# Shaping a minibinder against a Lachnospiraceae phage related protein

Our target was a phage related protein from Lachnospiraceae, possibly one domain of it: MDSLQNVLESAGLPAQRGVYTGKKKPAAYYTFLRIMKNAAVNADDKRQGSREMYRVTLFSKADFEEQLEKTLEILEAAGYYINSVDTEEFETETGYWYVPITIEILKE

We began with this 80-residue minibinder: SRYFDDLRRELRQFGPAGDALADVLDLAEEIRDPELRESVRDFFAEAIELLAQAGDPLDRRQIRDIARYFVENVVEPRLQ

Predicted complex (target, then binder):
Amino acid sequence: MDSLQNVLESAGLPAQRGVYTGKKKPAAYYTFLRIMKNAAVNADDKRQGSREMYRVTLFSKADFEEQLEKTLEILEAAGYYINSVDTEEFETETGYWYVPITIEILKE
Amino acid sequence: SRYFDDLRRELRQFGPAGDALADVLDLAEEIRDPELRESVRDFFAEAIELLAQAGDPLDRRQIRDIARYFVENVVEPRLQ
């Protein structure tokens, strides 16, 4: 079905929950982790499922801007709200840019 | 100190990366809500598992980033 891993991989890069544990890190990839799950309560005080928040990180050795735009598009098309895209940072020991993205989704 | 001492002790076994996470966890010691405390405990238990899997500085930085975001943006707004 439309797991977050499958959604991210439809953007054309490997995705893994937590940290990437493959033998060699790809030139670009995602990781993701759920950082919160709450009961969703609407204005009439009835429970309507749950709200989940995730931290998704795009990692890339090269320019990331086109892939980032595609990532946000695909996440929104899958029903995620983009809470924030943090300023990218460059990790000098490994040579990767990383771009943290916070998203949430209401699940029934 | 106090409620999360067991988790801090486990984190510190990972050296500087674990020390950084233990410092982030200290920001959560003021939690009074039992459900929020359990959420913090669950999150940092997973952070410990991720540290055990971390293979390079990129992984360790990622884990610290996520933990800091969690405490600053999920936990702190719910304190009180």

The site lay across the target's strands and neighboring loops. It offered nonpolar residues such as V19, L33, I35, M36 and F59 alongside charged ones such as R17, K25 and E89, and the binder met them mainly with helices 3 and 4. All the structures and outcomes you will see were computed, so take each as a prediction.

## Round 1

We first tried Q53H+R61Y+F70W. Binder Q53 grazed target V19 and T21, R61 formed a salt bridge with target E89, and F70 rested against target I35.

The modelled interface deteriorated sharply. W70 added a backbone hydrogen bond to target I35, while Y61 replaced the salt bridge with a hydrogen bond. Losing arginine may have mattered, though the mutations were not separated.

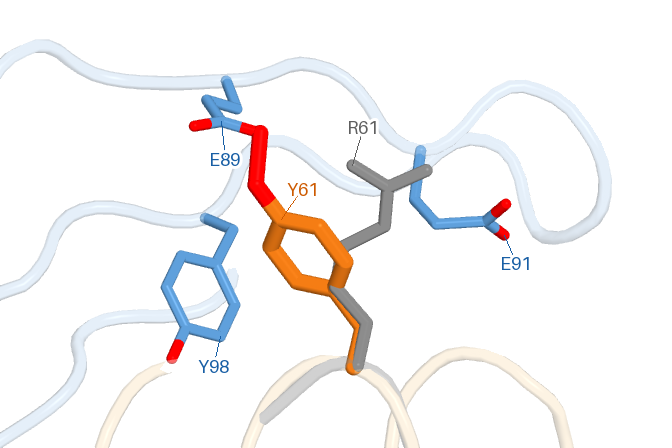
R61Y beside target E89, E91 and Y98, with the old side chain gray, the new one orange and target residues blue. Dashes in these pictures mark polar contacts in a single prediction; only those that persist from model to model count as bonds in the text.

## Round 2

E46A+I63M changed the binder glutamate paired with target R17 and the isoleucine touching target V19.

This design was predicted to bind far worse than the start. Neither new residue held a steady contact, suggesting a cost from losing the charge pair, the nonpolar contact or both.

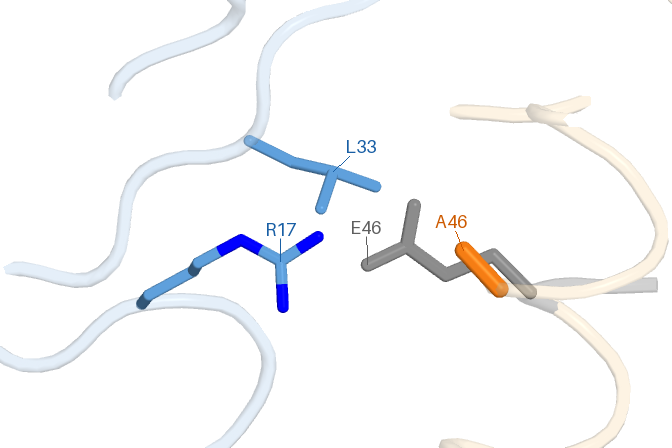
E46A near target R17 and L33.

## Round 3

Next came L50E+Q53G. Binder L50 lay against target G18 and L33, while Q53 only brushed the target.

The pair was computed to be strongly unfavorable. E50 hydrogen-bonded to the backbone of target V19 but left L33, and binder Q62 lost its bond to target G18. A carboxylate may have been costly beside this nonpolar patch.

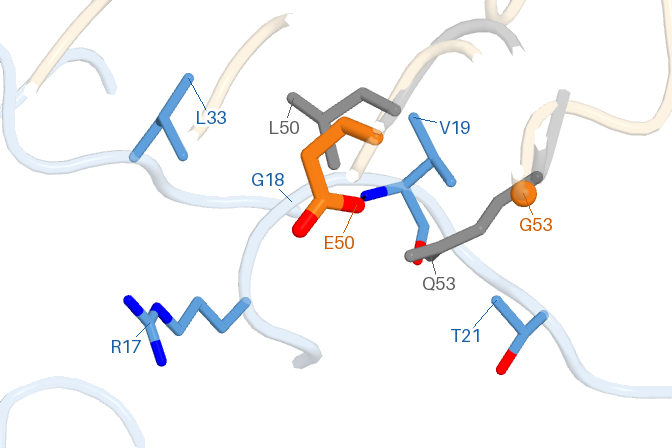
L50E+Q53G with target G18, V19, T21 and L33.

## Round 4

Still on the starting design, we tried S39N+E46D. Binder S39 had no steady partner, and E46 paired with target R17.

The modelled interface improved, making this the best design so far. D46 kept the salt bridge, while N39 reached target M36 and hydrogen-bonded to the backbone of target K37. Binder E35 and L36 also gained contacts, so this end of helix 3 was probably better anchored.

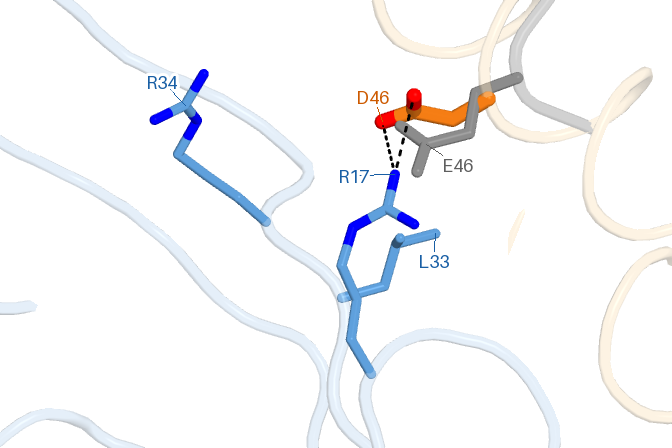
E46D alongside target R17, L33 and R34.

## Round 5

On that new background came L36K+E49K+I66H. Binder L36 touched target M36, E49 now paired with target R17, and I66 leaned on target R55.

These mutations were expected to hurt considerably. H66 touched target L33 and R55, but neither lysine found a steady partner, and binder E35 and N39 lost contacts. Charge reversal near R17 and a loosened helix 3 were plausible causes.

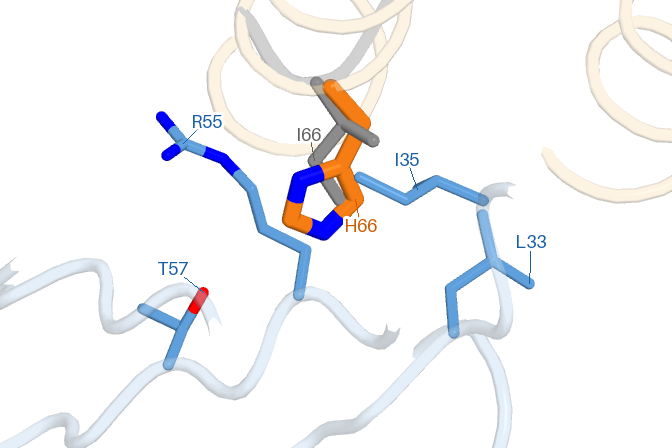
I66H among target L33, I35, R55 and T57.

## Round 6

Consider A47L+Q62V. Binder A47 had no steady contact, whereas Q62 hydrogen-bonded to target T31 and the backbone of target G18.

Predicted binding was worse. L47 merely grazed target L33, and V62 met target F59 and Y98. Valine's side chain cannot form hydrogen bonds, and its nonpolar contacts apparently did not compensate.

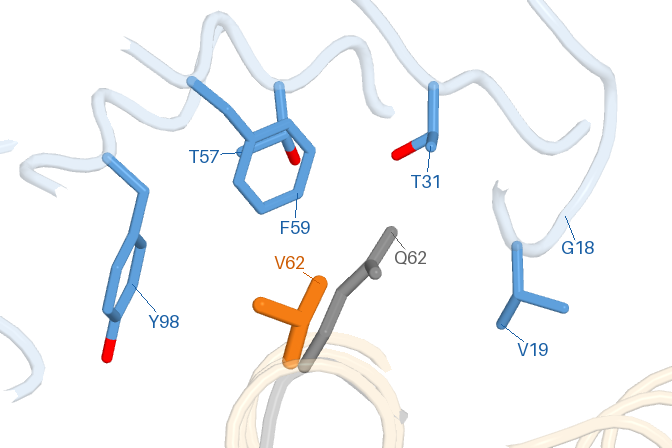
Q62V with target G18, T31, F59 and Y98.

## Round 7

In F43M+I66T, the original binder phenylalanine covered target L33 and I35, and the isoleucine touched target R55.

The modelled interface was about as good as before, so we kept the round 4 design. M43 held only I35 and T66 still met R55, suggesting some latitude at both positions.

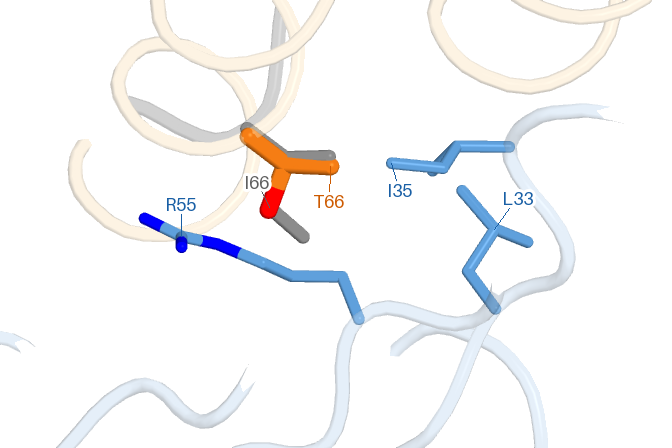
I66T beside target L33, I35 and R55.

## Round 8

Then came N39V+D59L. Binder N39 engaged target M36 and the K37 backbone, while D59 touched target V19 and formed a salt bridge with target K25.

The result was computed to be highly unfavorable. The binder could not be placed reliably, leaving no new contacts to interpret. Removing two polar anchors was a possible cause.

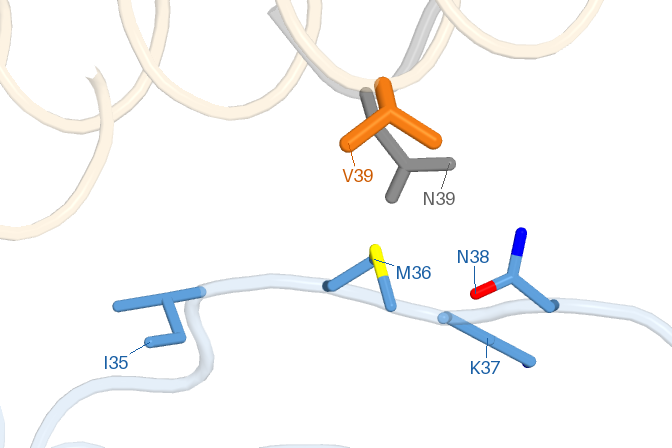
N39V with target I35, M36, K37 and N38.

## Round 9

E35A+F43I+Q53I altered helix 3. Binder E35 hydrogen-bonded to target N38 and A39, F43 covered target L33 and I35, and Q53 skimmed target V19 and T21.

The combination was expected to hurt. I53 settled against V19, but A35 had no steady contact and I43 retained only I35. Since methionine had also left L33 without a net penalty, the lost E35 bonds were a reasonable suspect.

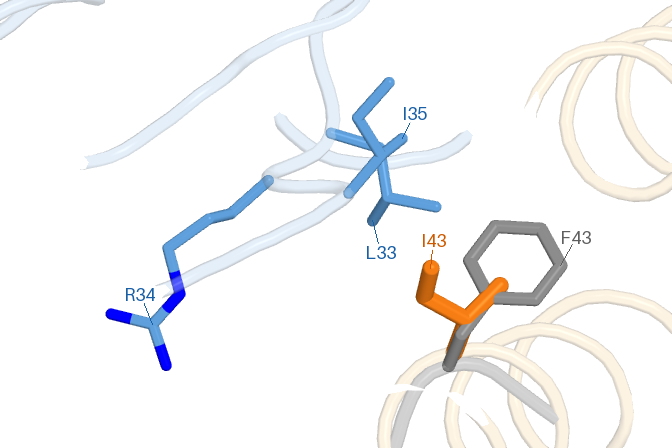
F43I near target L33, R34 and I35.

## Round 10

We moved to I31V+F43L+I63L. Binder I31 sat in a loop without steady target contact, F43 met target L33 and I35, and I63 met target V19.

This variant was predicted to bind better and became the best design so far. Both leucines kept those partners, V31 stayed unengaged, and binder I66 regained target L33. A subtler nonpolar fit may have helped, but no single mutation could be credited.

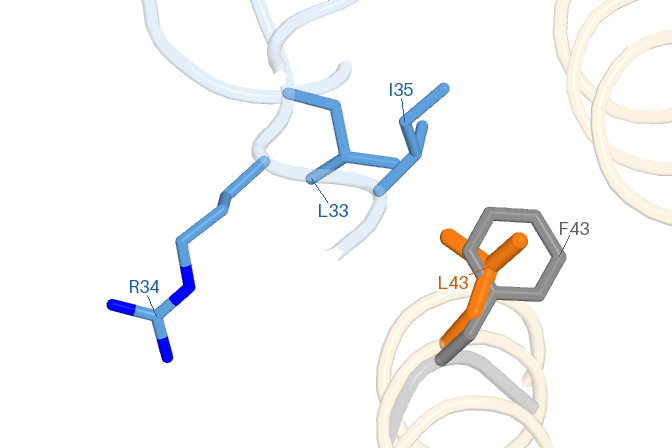
F43L near target L33, R34 and I35.

## Round 11

From there we tried L50Y+D56E+Q62H. Binder L50 touched target G18 and L33, D56 paired with target K25, and Q62 bonded to target G18 and T31.

The modelled interface deteriorated greatly. The binder shifted, with Y50 spreading onto target R17 and V19, E56 losing the salt bridge and H62 keeping only the T31 bond. Binder L58 also left target F59 and Y96. Perhaps the bulky tyrosine displaced its neighbors.

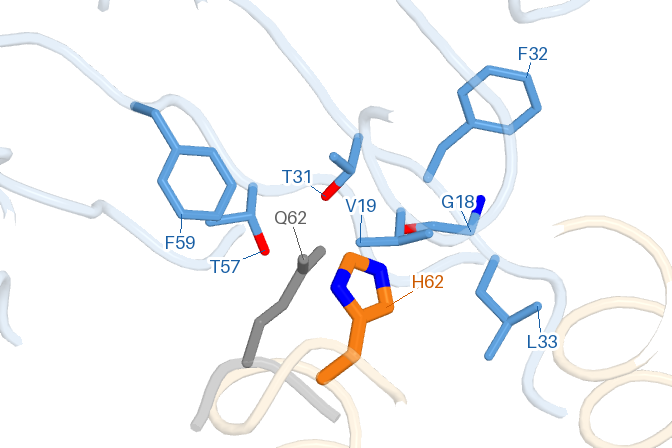
Q62H among target G18, T31 and F59.

## Round 12

F14H+G55K changed two binder residues without steady target contacts, one in helix 1 and one in a loop.

Predicted binding hardly moved, and neither mutation was kept. H14 remained unengaged, while K55 hydrogen-bonded to the backbone of target T21 and G22. Binder Y69 lost its bond to target T102, possibly offsetting that gain.

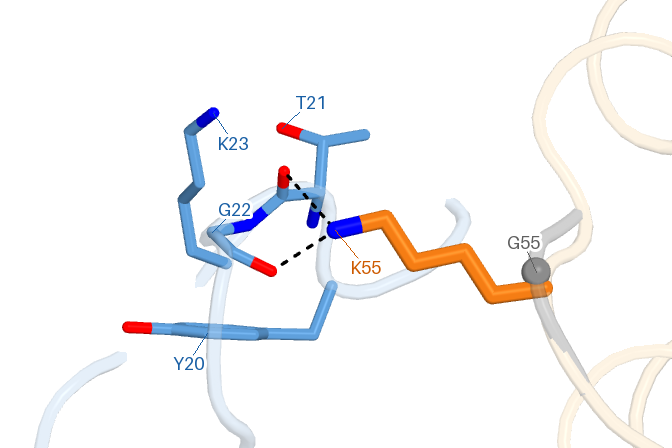
G55K beside target Y20, T21, G22 and K23.

## Round 13

L50A+G55K combined that mutation of the unengaged glycine with shortening of the binder leucine on target G18 and L33.

The pair was computed to be roughly neutral and was set aside. A50 retained only G18, and K55 again bonded to target T21 and G22. Either leucine's bulk was dispensable or the lysine compensated.

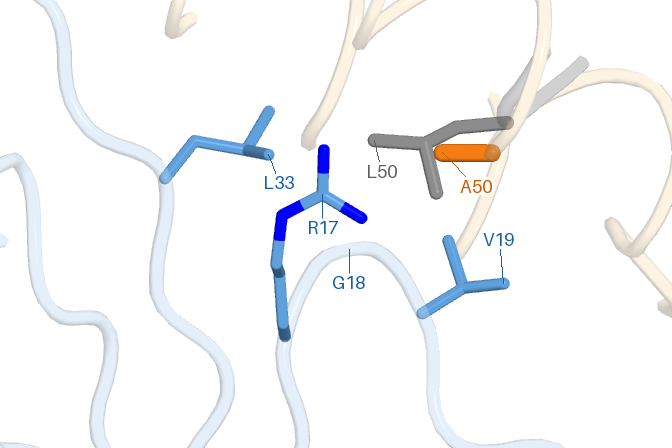
L50A with target R17, G18, V19 and L33.

## Round 14

In D42E+G55K, neither original binder residue had a steady partner on the target.

The mutations were expected neither to help nor to hurt, and were not retained. E42 formed a salt bridge with target R34, while K55 only grazed target T21. Charge pairs can gain little when water competes, which may have applied here.

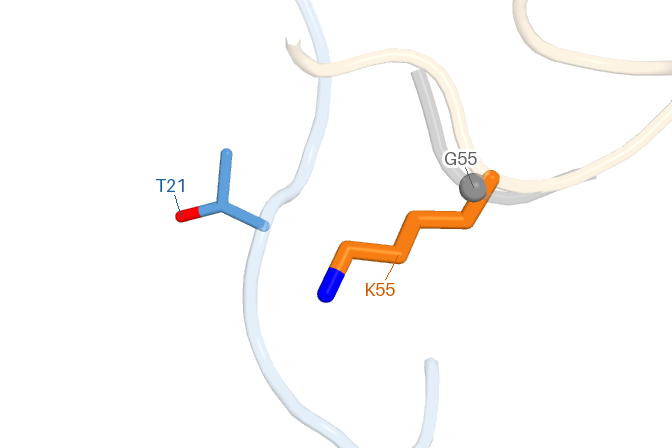
G55K next to target T21.

## Round 15

Now take R61K+V74P. Binder R61 paired with target E89 and hydrogen-bonded to target Y98, and V74 rested on target M36.

The design was predicted to bind much worse. K61 kept the salt bridge but lost the Y98 bond, P74 scarcely reached M36, and binder E49 and Y69 lost polar contacts. Proline may have distorted helix 4, or lysine may have been a poor substitute for arginine's broader bonding group.

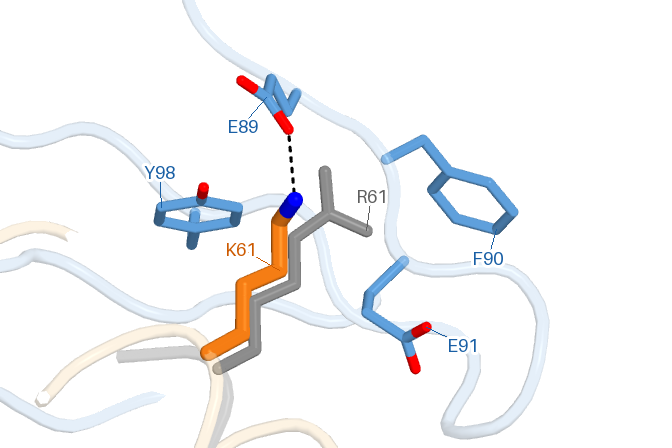
R61K beside target E89, E91 and Y98.

## Round 16

Q62Y+Y69W changed helix 4. Binder Q62 bonded to target G18 and T31, while Y69 lay across target I35 and R55 and bonded to target T102.

The modelled interface came out about even, so neither mutation was adopted. Y62 preserved both hydrogen bonds, which may explain why it was tolerated. W69 added target M53 but lost the T102 bond.

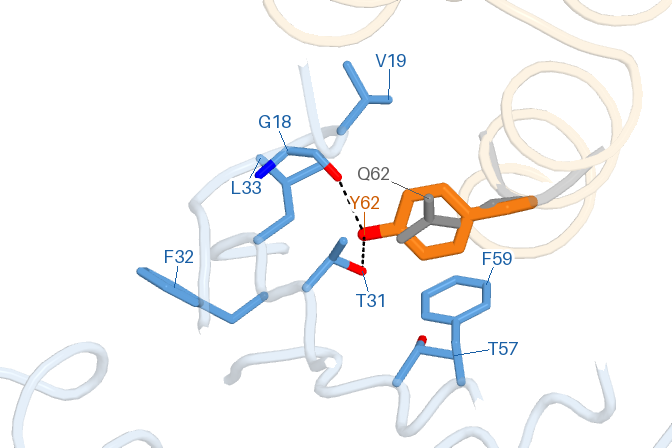
Q62Y among target G18, V19, T31, T57 and F59.

## What this target wants from a binder

The overall best came from round 10, carried I31V+S39N+F43L+E46D+I63L, and was predicted to bind far better than the start, with a confidently modelled interface.

Its sequence was: SRYFDDLRRELRQFGPAGDALADVLDLAEEVRDPELRENVRDLFADAIELLAQAGDPLDRRQLRDIARYFVENVVEPRLQ

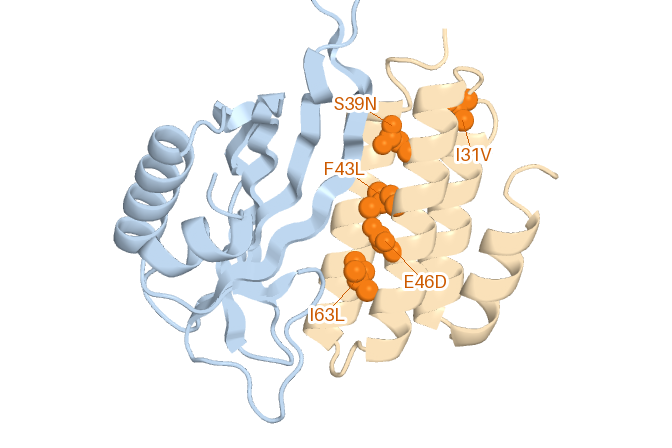
The final complex, with the target pale blue, the binder pale orange and side chains differing from the start as orange spheres.

The predictions favored nonpolar side chains over the target's nonpolar patches: binder L43 on target L33 and I35, L63 on target V19, and L36, F70 and V74 around target M36. Binder L58, never mutated, nestled among target F59, Y96 and Y98, while an aromatic ring at 69 covered target I35 and R55.

They also favored specific polar partners: acidic binder residues at 46 and 49 for target R17 and at 56 and 59 for target K25, with arginine at 61 for target E89 and Y98. Binder E35 and N39 held the target strand from K37 to A39, and position 62 fared best when bonded to both target G18 and T31.

Designs that stripped these polar anchors, put glutamate or tyrosine at binder position 50, or placed proline at 74 were predicted to bind worse, although each mutation came with others. Extra contacts from binder positions 42 and 55 brought no net predicted gain.